The binder covers an exposed strand edge at the C-terminus of its target, along with a neighbouring strand, the N-terminus and a nearby loop. The target is an actinomycete F420-dependent oxidoreductase of the PPOX class (TIGR03668 family), and the binder is a 76-residue miniprotein. All structures and mutation effects here come from computation, not experiment.

Target sequence: MSLARQARIGRLGTRSASGGIDLVPFVFAALDGPGPLGRLVCAVDHKPKRHGRLRRLDNVAAHPEVTVLVDHYEEEWDRLWWVRLRGTGRQAMGDAERAEAIAALVAKYGQYRERPPVGAVLVIELTAVRGWSA

Starting binder: MSREERARRFLEALQRRRPDLTPEEVDALEAALRSGPDFYLDDDGGFFFEVEAGSGITSPQLELLFDAIFGRDRRR

Backbone model:
């Protein structure tokens, strides 16, 4: 299993309506296909009481190109690495893709197993990957 | 330097870091490096690569490349 699939947290960059970049931590799961680089999926409604508004869906709807960074830091710097993934974001369409995404998230995160996501699912169809390892 | 020579040098460096790679894996990595990704070693010996969806790389090739570059010696 690749390090990107195993990583527990990433940083998601989306274009803000105000013209800047929104950069936030997020949890995700990786799915195979349809292209050779696959997809990343995340739930966007996992805290329904906290204002209920997630800007990442609005940002992606207006500007679907997104960037994800996954990285590893430790004090032994010859073990550092990062992977930058670029893709186009959209909401999951239809029950089958949503179920596939939820299943992957539940498999990866115990918190989702206990309380499965009930809101929208963001799907990032990957178009490019760049990586570095010390 | 030709792409073939760059791939050889890249793979030689990778094998020093990953002596656990099998001959079959090394052959598959060489094939993946011929036409799919862009790749190079930086001045400090670090490994860079870049892959686009339209490059012709397959999912198994990408997974192998990721394991080789970011994975750890299995004998550790």
């Amino acid at each position: 299993m690749s390090l990107a699939r195993q990583a527990r947290i990433g940083r998601l960059g989306t274009r803000s309506a105000s013209g800047g970049i929104d950069l936030v931590p997020f949890v995700f799961a990786a799915l195979d296909g349809p292209g050779p680089l696959g997809r990343l999926v995340c739930a966007v409604d996992h805290k329904p009481k906290r204002h209920g508004r997630l800007r990442r869906l609005d940002n992606v709807a207006a500007h679907p190109e997104v960037t994800v960074l996954v990285d590893h830091y430790e004090e032994e710097w010859d073990r550092l690495w990062w992977v930058r993934l670029r893709g186009t974001g959209r909401q999951a369409m239809g029950d089958a893709e949503r179920a596939e995404a939820i299943a992957a998230l539940v498999a990866k995160y115990g918190q989702y197993r206990e309380r499965p996501p009930v809101g929208a699912v963001l799907v990032i169809e990957l178009t490019a990957v760049r990586g570095w390892s010390a | 330097m030709s792409r073939e020579e760059r791939a050889r040098r890249f793979l030689e460096a990778l094998q020093r870091r990953r002596p656990d790679l099998t001959p079959e894996e090394v052959d598959a990595l060489e094939a993946a490096l011929r036409s799919g990704p862009d790749f190079y070693l930086d001045d400090d010996g670090g490994f860079f690569f870049e892959v686009e969806a339209g490059s012709g790389i397959t999912s198994p090739q990408l997974e192998l490349l990721f394991d080789a570059i970011f994975g750890r010696d299995r004998r550790r």

At the start, the binder's second strand pairs with target T127, V129, G131 and S133 through backbone hydrogen bonds. Its third helix lies against target L3, R5, P36, L37, W81 and V83. Each mutant is built on and compared with the template, the best design so far. Mutations are always in the binder, and the partners they contact are in the target.

The D42N/F48A/E50Q/E52D mutant is scored; the predicted verdict is detrimental. Binder F48 rests against target W82 and W132, and alanine is too short to replace it. N42 loses the hydrogen bond that aspartate makes to W132. Q50 still lies along R130, and position 52 stays peripheral. The loosened hold on the tryptophans is a plausible cause.

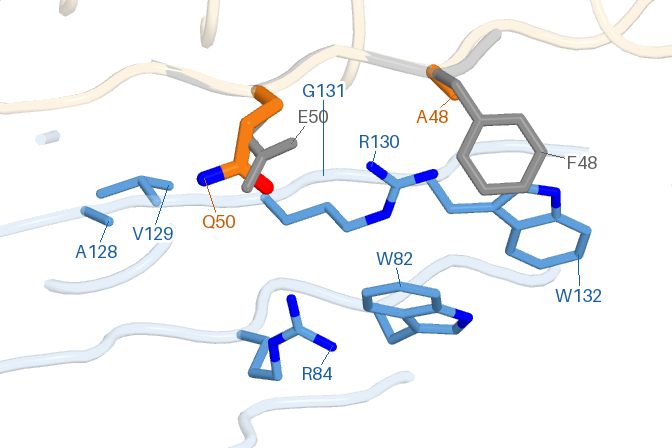
E50Q and F48A near target W82, R130 and W132, with old side chains gray, new ones orange and target residues blue. Throughout, dashed lines are the polar contacts of just the one model drawn; the text follows the consensus of the predictions, so the two can differ.

Mutant D42E/F48S/E50D/E52A behaves as a compromised binder in the prediction. D50 gains a salt bridge with target R130, but S48 keeps only W132 of its two tryptophan partners. E42 retains the negative charge yet loses the hydrogen bond to W132, suggesting that length matters for that bond. A52 has little contact.

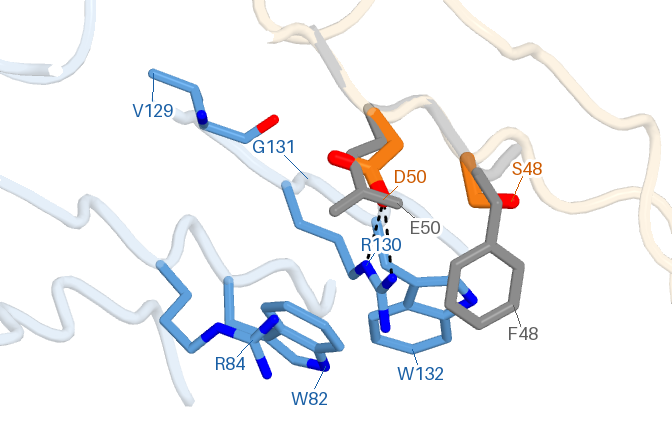
F48S and E50D beside target W82, R130 and W132.

Applied to the template, F49M/E50R/E52K/S59A is predicted to disfavor binding. R50 puts a positive charge beside target R130, a likely source of repulsion. M49 keeps the backbone bond to G131 but loses the ring's contacts with V129 and G131. A59 exchanges a hydrogen bond to the P36 backbone for nonpolar contact, and K52 remains marginal.

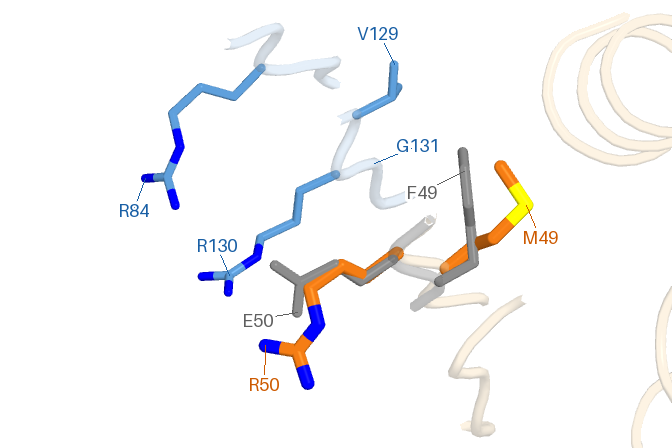
F49M and E50R near target R84, V129, R130 and G131.

The R17K/Y40K/G46A/F70W mutant is next; the computed verdict is detrimental. K17 holds the target A134 backbone but drops arginine's bond to S133, while K40 loses tyrosine's bond to R130. A46 now meets W132, and the bulkier W70 no longer does. Binder D42, F48 and F66 also shed contacts, so the cost may be widely spread.

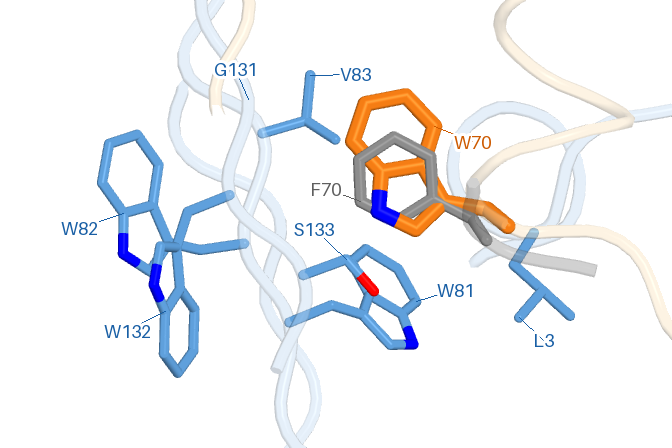
F70W among target L3, W81, V83, G131 and S133.

Mutant D42S/F49M/A53V/F66H is modelled as a severely compromised binder. Binder F66 covers target V83 and V129, whereas the more polar histidine leaves both and touches M1. M49 also lets go of V129, and S42 loses the bond to W132. V53 adds contact with P36 and binder E50 bridges to R84, but these gains apparently cannot offset uncovering the valines.

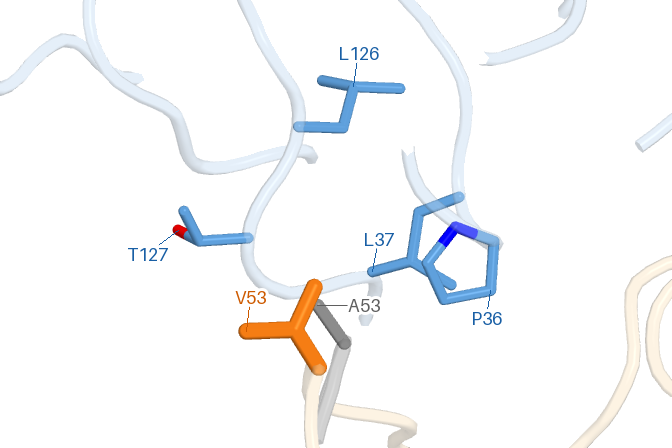
A53V beside target P36, L37 and T127.

Applied to the template, S59A/L62V/F70L/G71S is predicted to favor binding. L70 touches less of the target than phenylalanine does, but keeps W81 and V83 and gains a backbone hydrogen bond with L3. A59 gives up its hydrogen bond to sit against P36, V62 meets both P36 and L37, and S71 grazes L3. Binder V51 and A53 also gain contacts on that loop, while F49 loses V129 and F66 loses V83. Smaller side chains may let the helix settle better, though no mutation is isolated. This becomes the template.

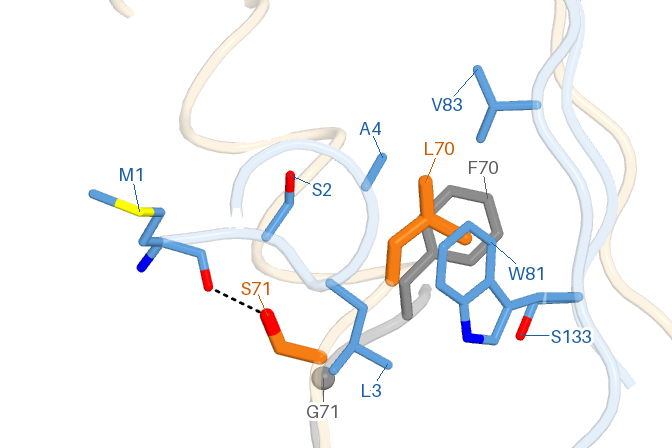
F70L and G71S near target L3, W81 and V83.

The F47L/F48I/D67L/I69V mutant is scored; the predicted verdict is strongly detrimental. No reliable bound arrangement emerges, so the new contacts cannot be read. In the template, binder F47 and I69 both hydrogen-bond to target S133 through backbone, and F48 covers the tryptophans. Changing them together may unsettle this end of the interface.

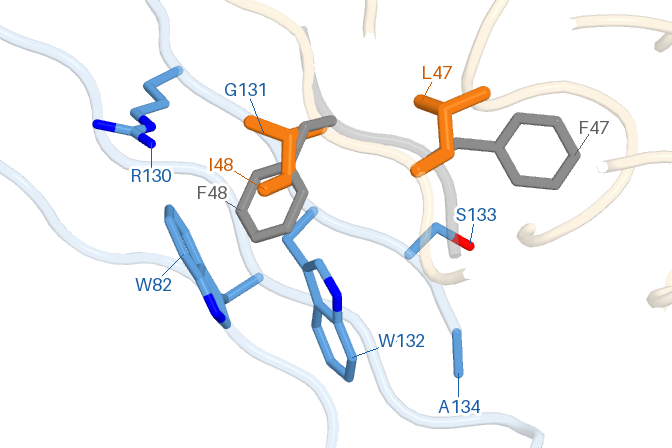
F48I and F47L with target W82, W132 and S133.

Mutant R17L/I57T/D67P/S71A behaves as a badly compromised binder in the computation. Its placement is also too uncertain to interpret. Leucine cannot make R17's hydrogen bonds to target S133 and A134, and proline at 67 lacks the amide hydrogen a helix needs. Either could be responsible; the residues replaced at 57 and 71 have only glancing contacts.

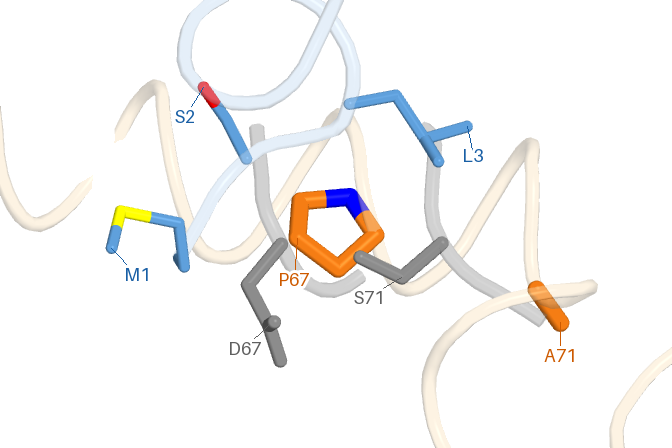
D67P and S71A near target M1, S2 and L3.

Applied to the template, F47W/F48Y/D67Y/L70Y is expected to disfavor binding strongly. Y70 reaches farther than leucine and hydrogen-bonds to the backbone of target W82 and W132, while W47 adds contact with A134. However, the backbone bonds from binder 70 to L3 and from I69 to S133 disappear. Y48 loses W82, and Y67 finds no lasting partner. The added bulk may displace the helix.

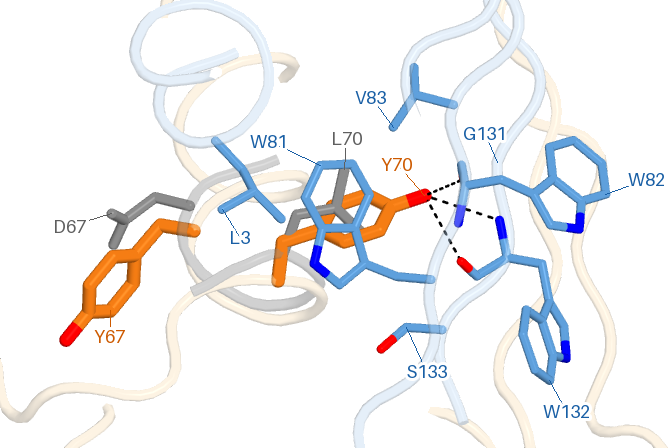
L70Y and D67Y with target L3, W81, W82, V83 and W132.

The R72Q mutant is scored; the predicted verdict is inconsequential. R72, in the binder's tail, only brushes target L3, R79 and S133, and glutamine brushes L3 alone. There seems little to lose here, and the template keeps arginine.

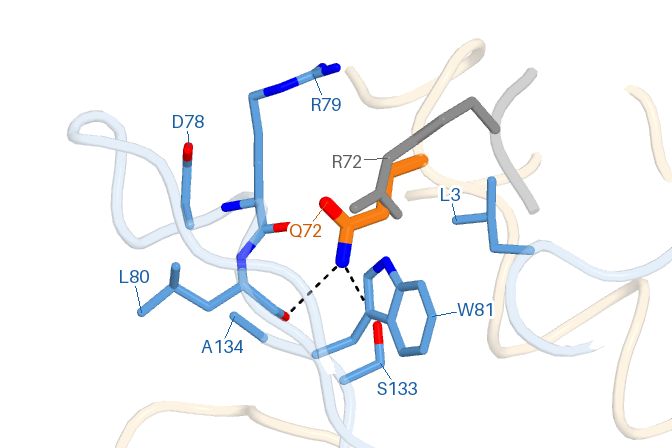
R72Q near target L3, R79 and S133.

Mutant D42M/F47V/A59W/S71N is computed to be a much poorer binder. W59 spreads over target R5, D32, P36 and L37 and forms new hydrogen bonds, and N71 rests on L3. M42 replaces the hydrogen bond to W132 with nonpolar contact, while V47 keeps the strand pairing but removes a ring that may support the binder's fold. The mostly richer contacts do not explain so large a drop.

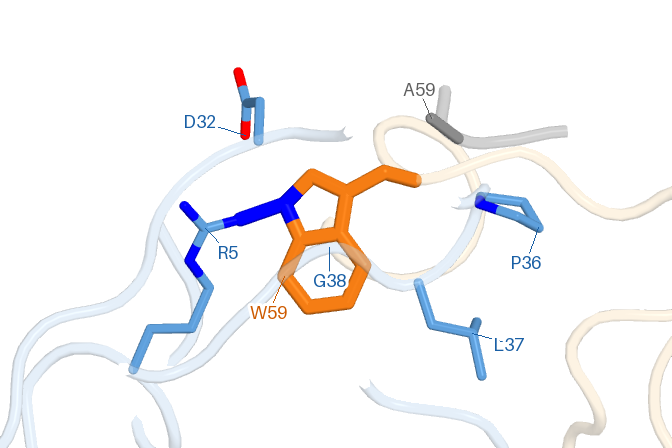
A59W among target R5, D32, P36 and L37.

Applied to the template, F47A/F48Y/F49Y/F66A disfavors binding in the model. The tyrosines add contacts, Y48 with target R130 and Y49 with V129, and binder E50 bridges to R84. But A66 cannot reach V129, and binder L70 slips off W81. With the ring at 47 also gone, weaker hydrophobic packing is a likely explanation.

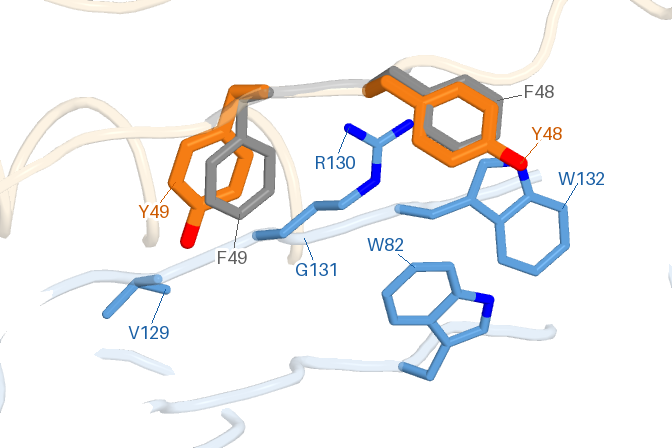
F48Y and F49Y over target W82, V129, R130, G131 and W132.

The F49L mutant is scored; the predicted verdict is beneficial. Leucine keeps the backbone bond to target G131 and gives up the ring's contact with it. The gains appear elsewhere: binder E50 forms a salt bridge with R84, and V62 and E63 meet M1. Leucine may let strand and helix seat better; methionine, seen only alongside other mutations, offers no clean comparison. F49L joins the template.

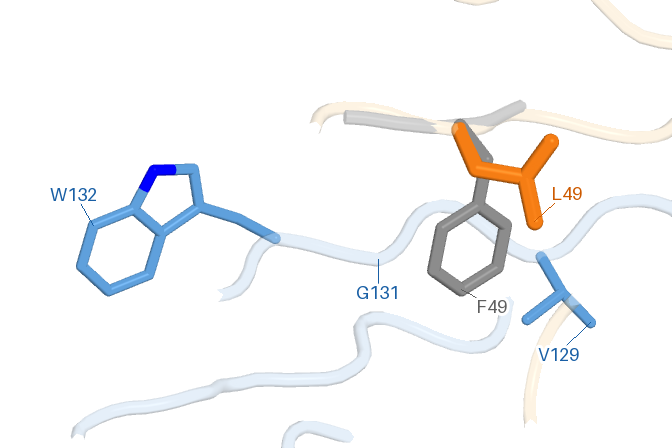
F49L beside target V129, G131 and W132.

Mutant F10W/D44H/E52K/I57V behaves as an improved binder in the prediction. Positions 10 and 44 make no lasting target contact before or after, and 52 and 57 stay at the fringe. Binder L70 gains side-chain contact with L3, and R72 hydrogen-bonds to S133. The mutated residues' own contacts do not explain the gain, which may be indirect. All four are carried forward.

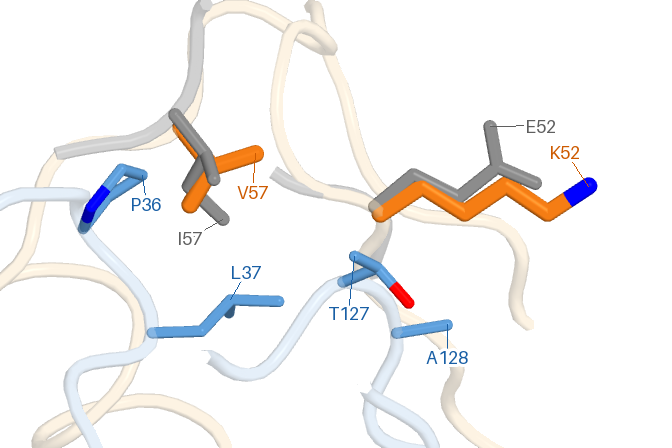
E52K and I57V near target P36, L37, T127 and A128.

Applied to the template, D67I is predicted to be binding-neutral. By now binder D67 lies against target M1 and hydrogen-bonds to the S2 backbone. Isoleucine trades that bond for nonpolar contact with S2, and binder L70 picks up A4. The exchange seems even, and aspartate stays.

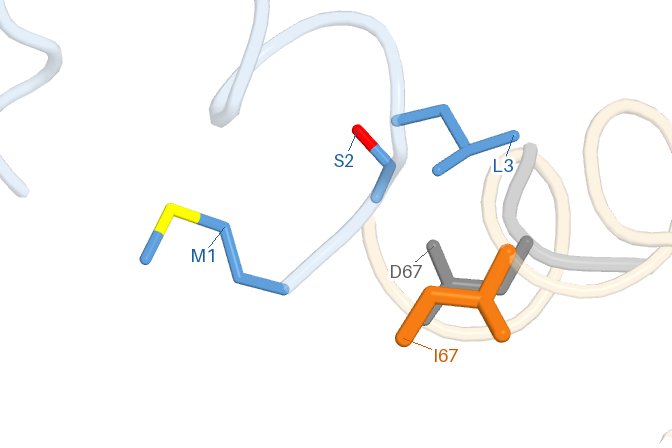
D67I beside target M1, S2 and L3.

The F48S/K52M/A53L/E63H mutant is scored; the computed verdict is inconsequential. S48 leaves the tryptophans and hydrogen-bonds to target R130, which gains a salt bridge with binder D38 but loses its bond to Y40. H63 gives up the R5 salt bridge and S2 bond, instead leaning on R5 and bonding to D32. L53 adds P36, M52 stays peripheral, and binder R72 releases S133. Gains may balance losses, so F48 is not indispensable in this setting. The template stands.

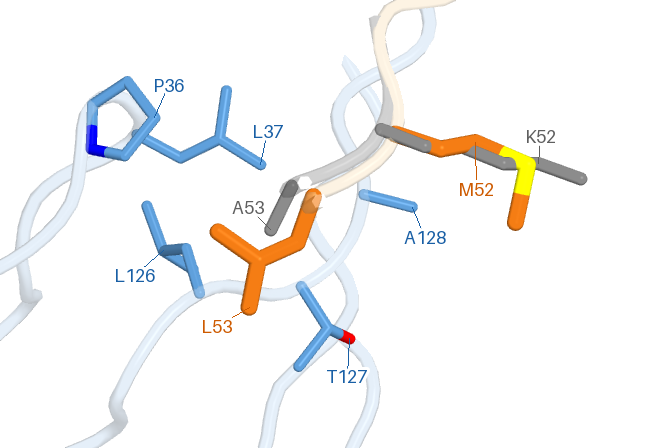
A53L and K52M near target P36, L37, T127 and A128.

Mutant T22G/F48E/T58A/L70Y is modelled as a compromised binder. E48 forms a salt bridge with target R130 but leaves W82. Y70 again bonds to the W82 and W132 backbone, and it reaches G131 while binder I69 loses that contact, which could reflect crowding. Positions 22 and 58 have little or no target contact.

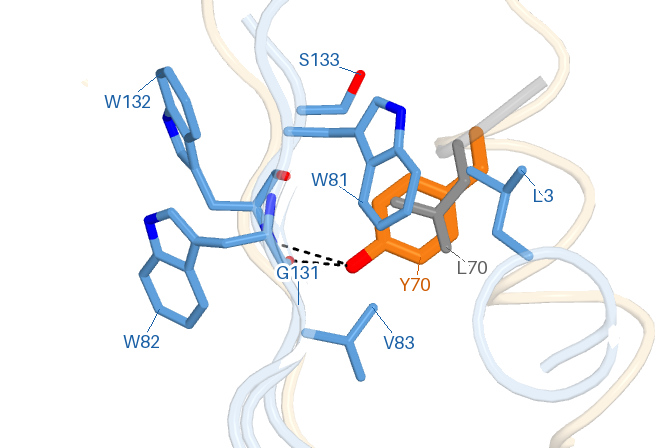
L70Y among target L3, W81, W82, V83, G131 and W132.

Applied to the template, A59G is expected to be binding-neutral. Removing the methyl group leaves only a light touch on target P36, and binder I69 shifts its side-chain contact from G131 to S133. The methyl appears to contribute little, and the template keeps alanine.

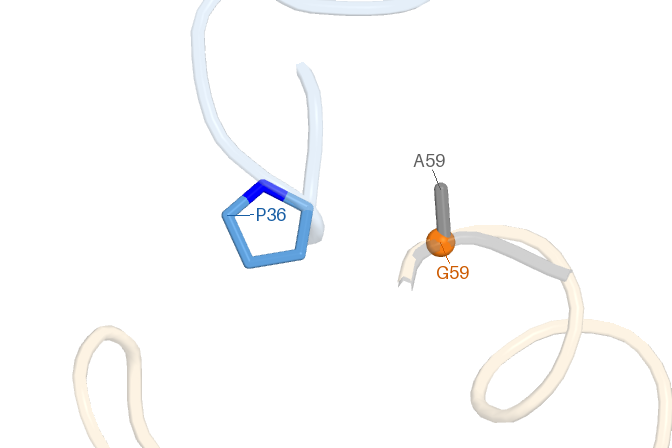
A59G next to target P36.

The G36A/D38N/E63A/L70F mutant is scored; the predicted verdict is detrimental. A63 loses the salt bridge with target R5 and the bond to S2, with no replacement. F70 extends to G131 and S133, while binder I69 loses G131, R72 loses S133, and E50 loses its salt bridge with R130. Binder positions 36 and 38 have no stable target contact. Both lost polar bonds and the returning ring may contribute.

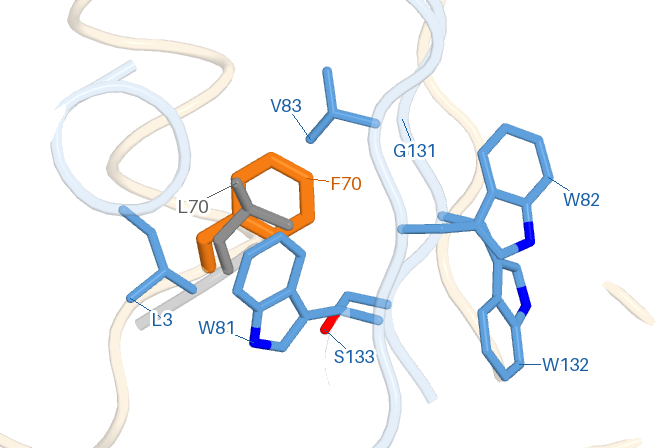
L70F among target L3, W81, V83, G131 and S133.

The best design is the template reached with F10W/D44H/E52K/I57V, which also carries F49L, S59A, L62V, F70L and G71S. It is predicted to bind far better than the start, with a confidently modelled interface.

Final binder: MSREERARRWLEALQRRRPDLTPEEVDALEAALRSGPDFYLDDHGGFFLEVKAGSGVTAPQVELLFDAILSRDRRR

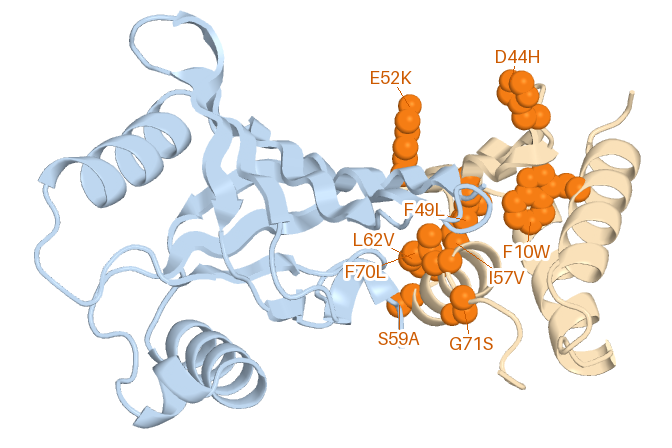
The whole final complex, with the target pale blue, the binder pale orange and side chains that differ from the start as orange spheres.

The predictions favor a binder that pairs with the target's edge strand, using backbone at positions 47, 49, 51 and 53 to meet S133, G131, V129 and T127. Leucine is preferred to phenylalanine at 49, the only gain traced to a single mutation. Around the strand, the favored design has R17 bonding to S133 and A134, Y40 to R130 and D42 to W132, with E50 between target R84 and R130. Phenylalanine at 48 suits W82 and W132, although serine is tolerated in one combination.

On the helix, the predictions favor a small residue at 59 by P36, valine at 62 against L37, phenylalanine at 66 over V129, and leucine at 70 against L3, W81 and V83. Position 63 appears to need a polar side chain near R5, while 67 accepts aspartate or isoleucine.

They argue against a positive charge at 50, proline in the helix, tryptophan at 59, losing phenylalanine at 47 or 66, and returning an aromatic ring to 70. These cautions come from combined mutations and remain inferences. Extra contacts alone do not ensure better predicted binding here; moderate side chains that leave the strand pairing and nearby polar bonds intact tend to fare best.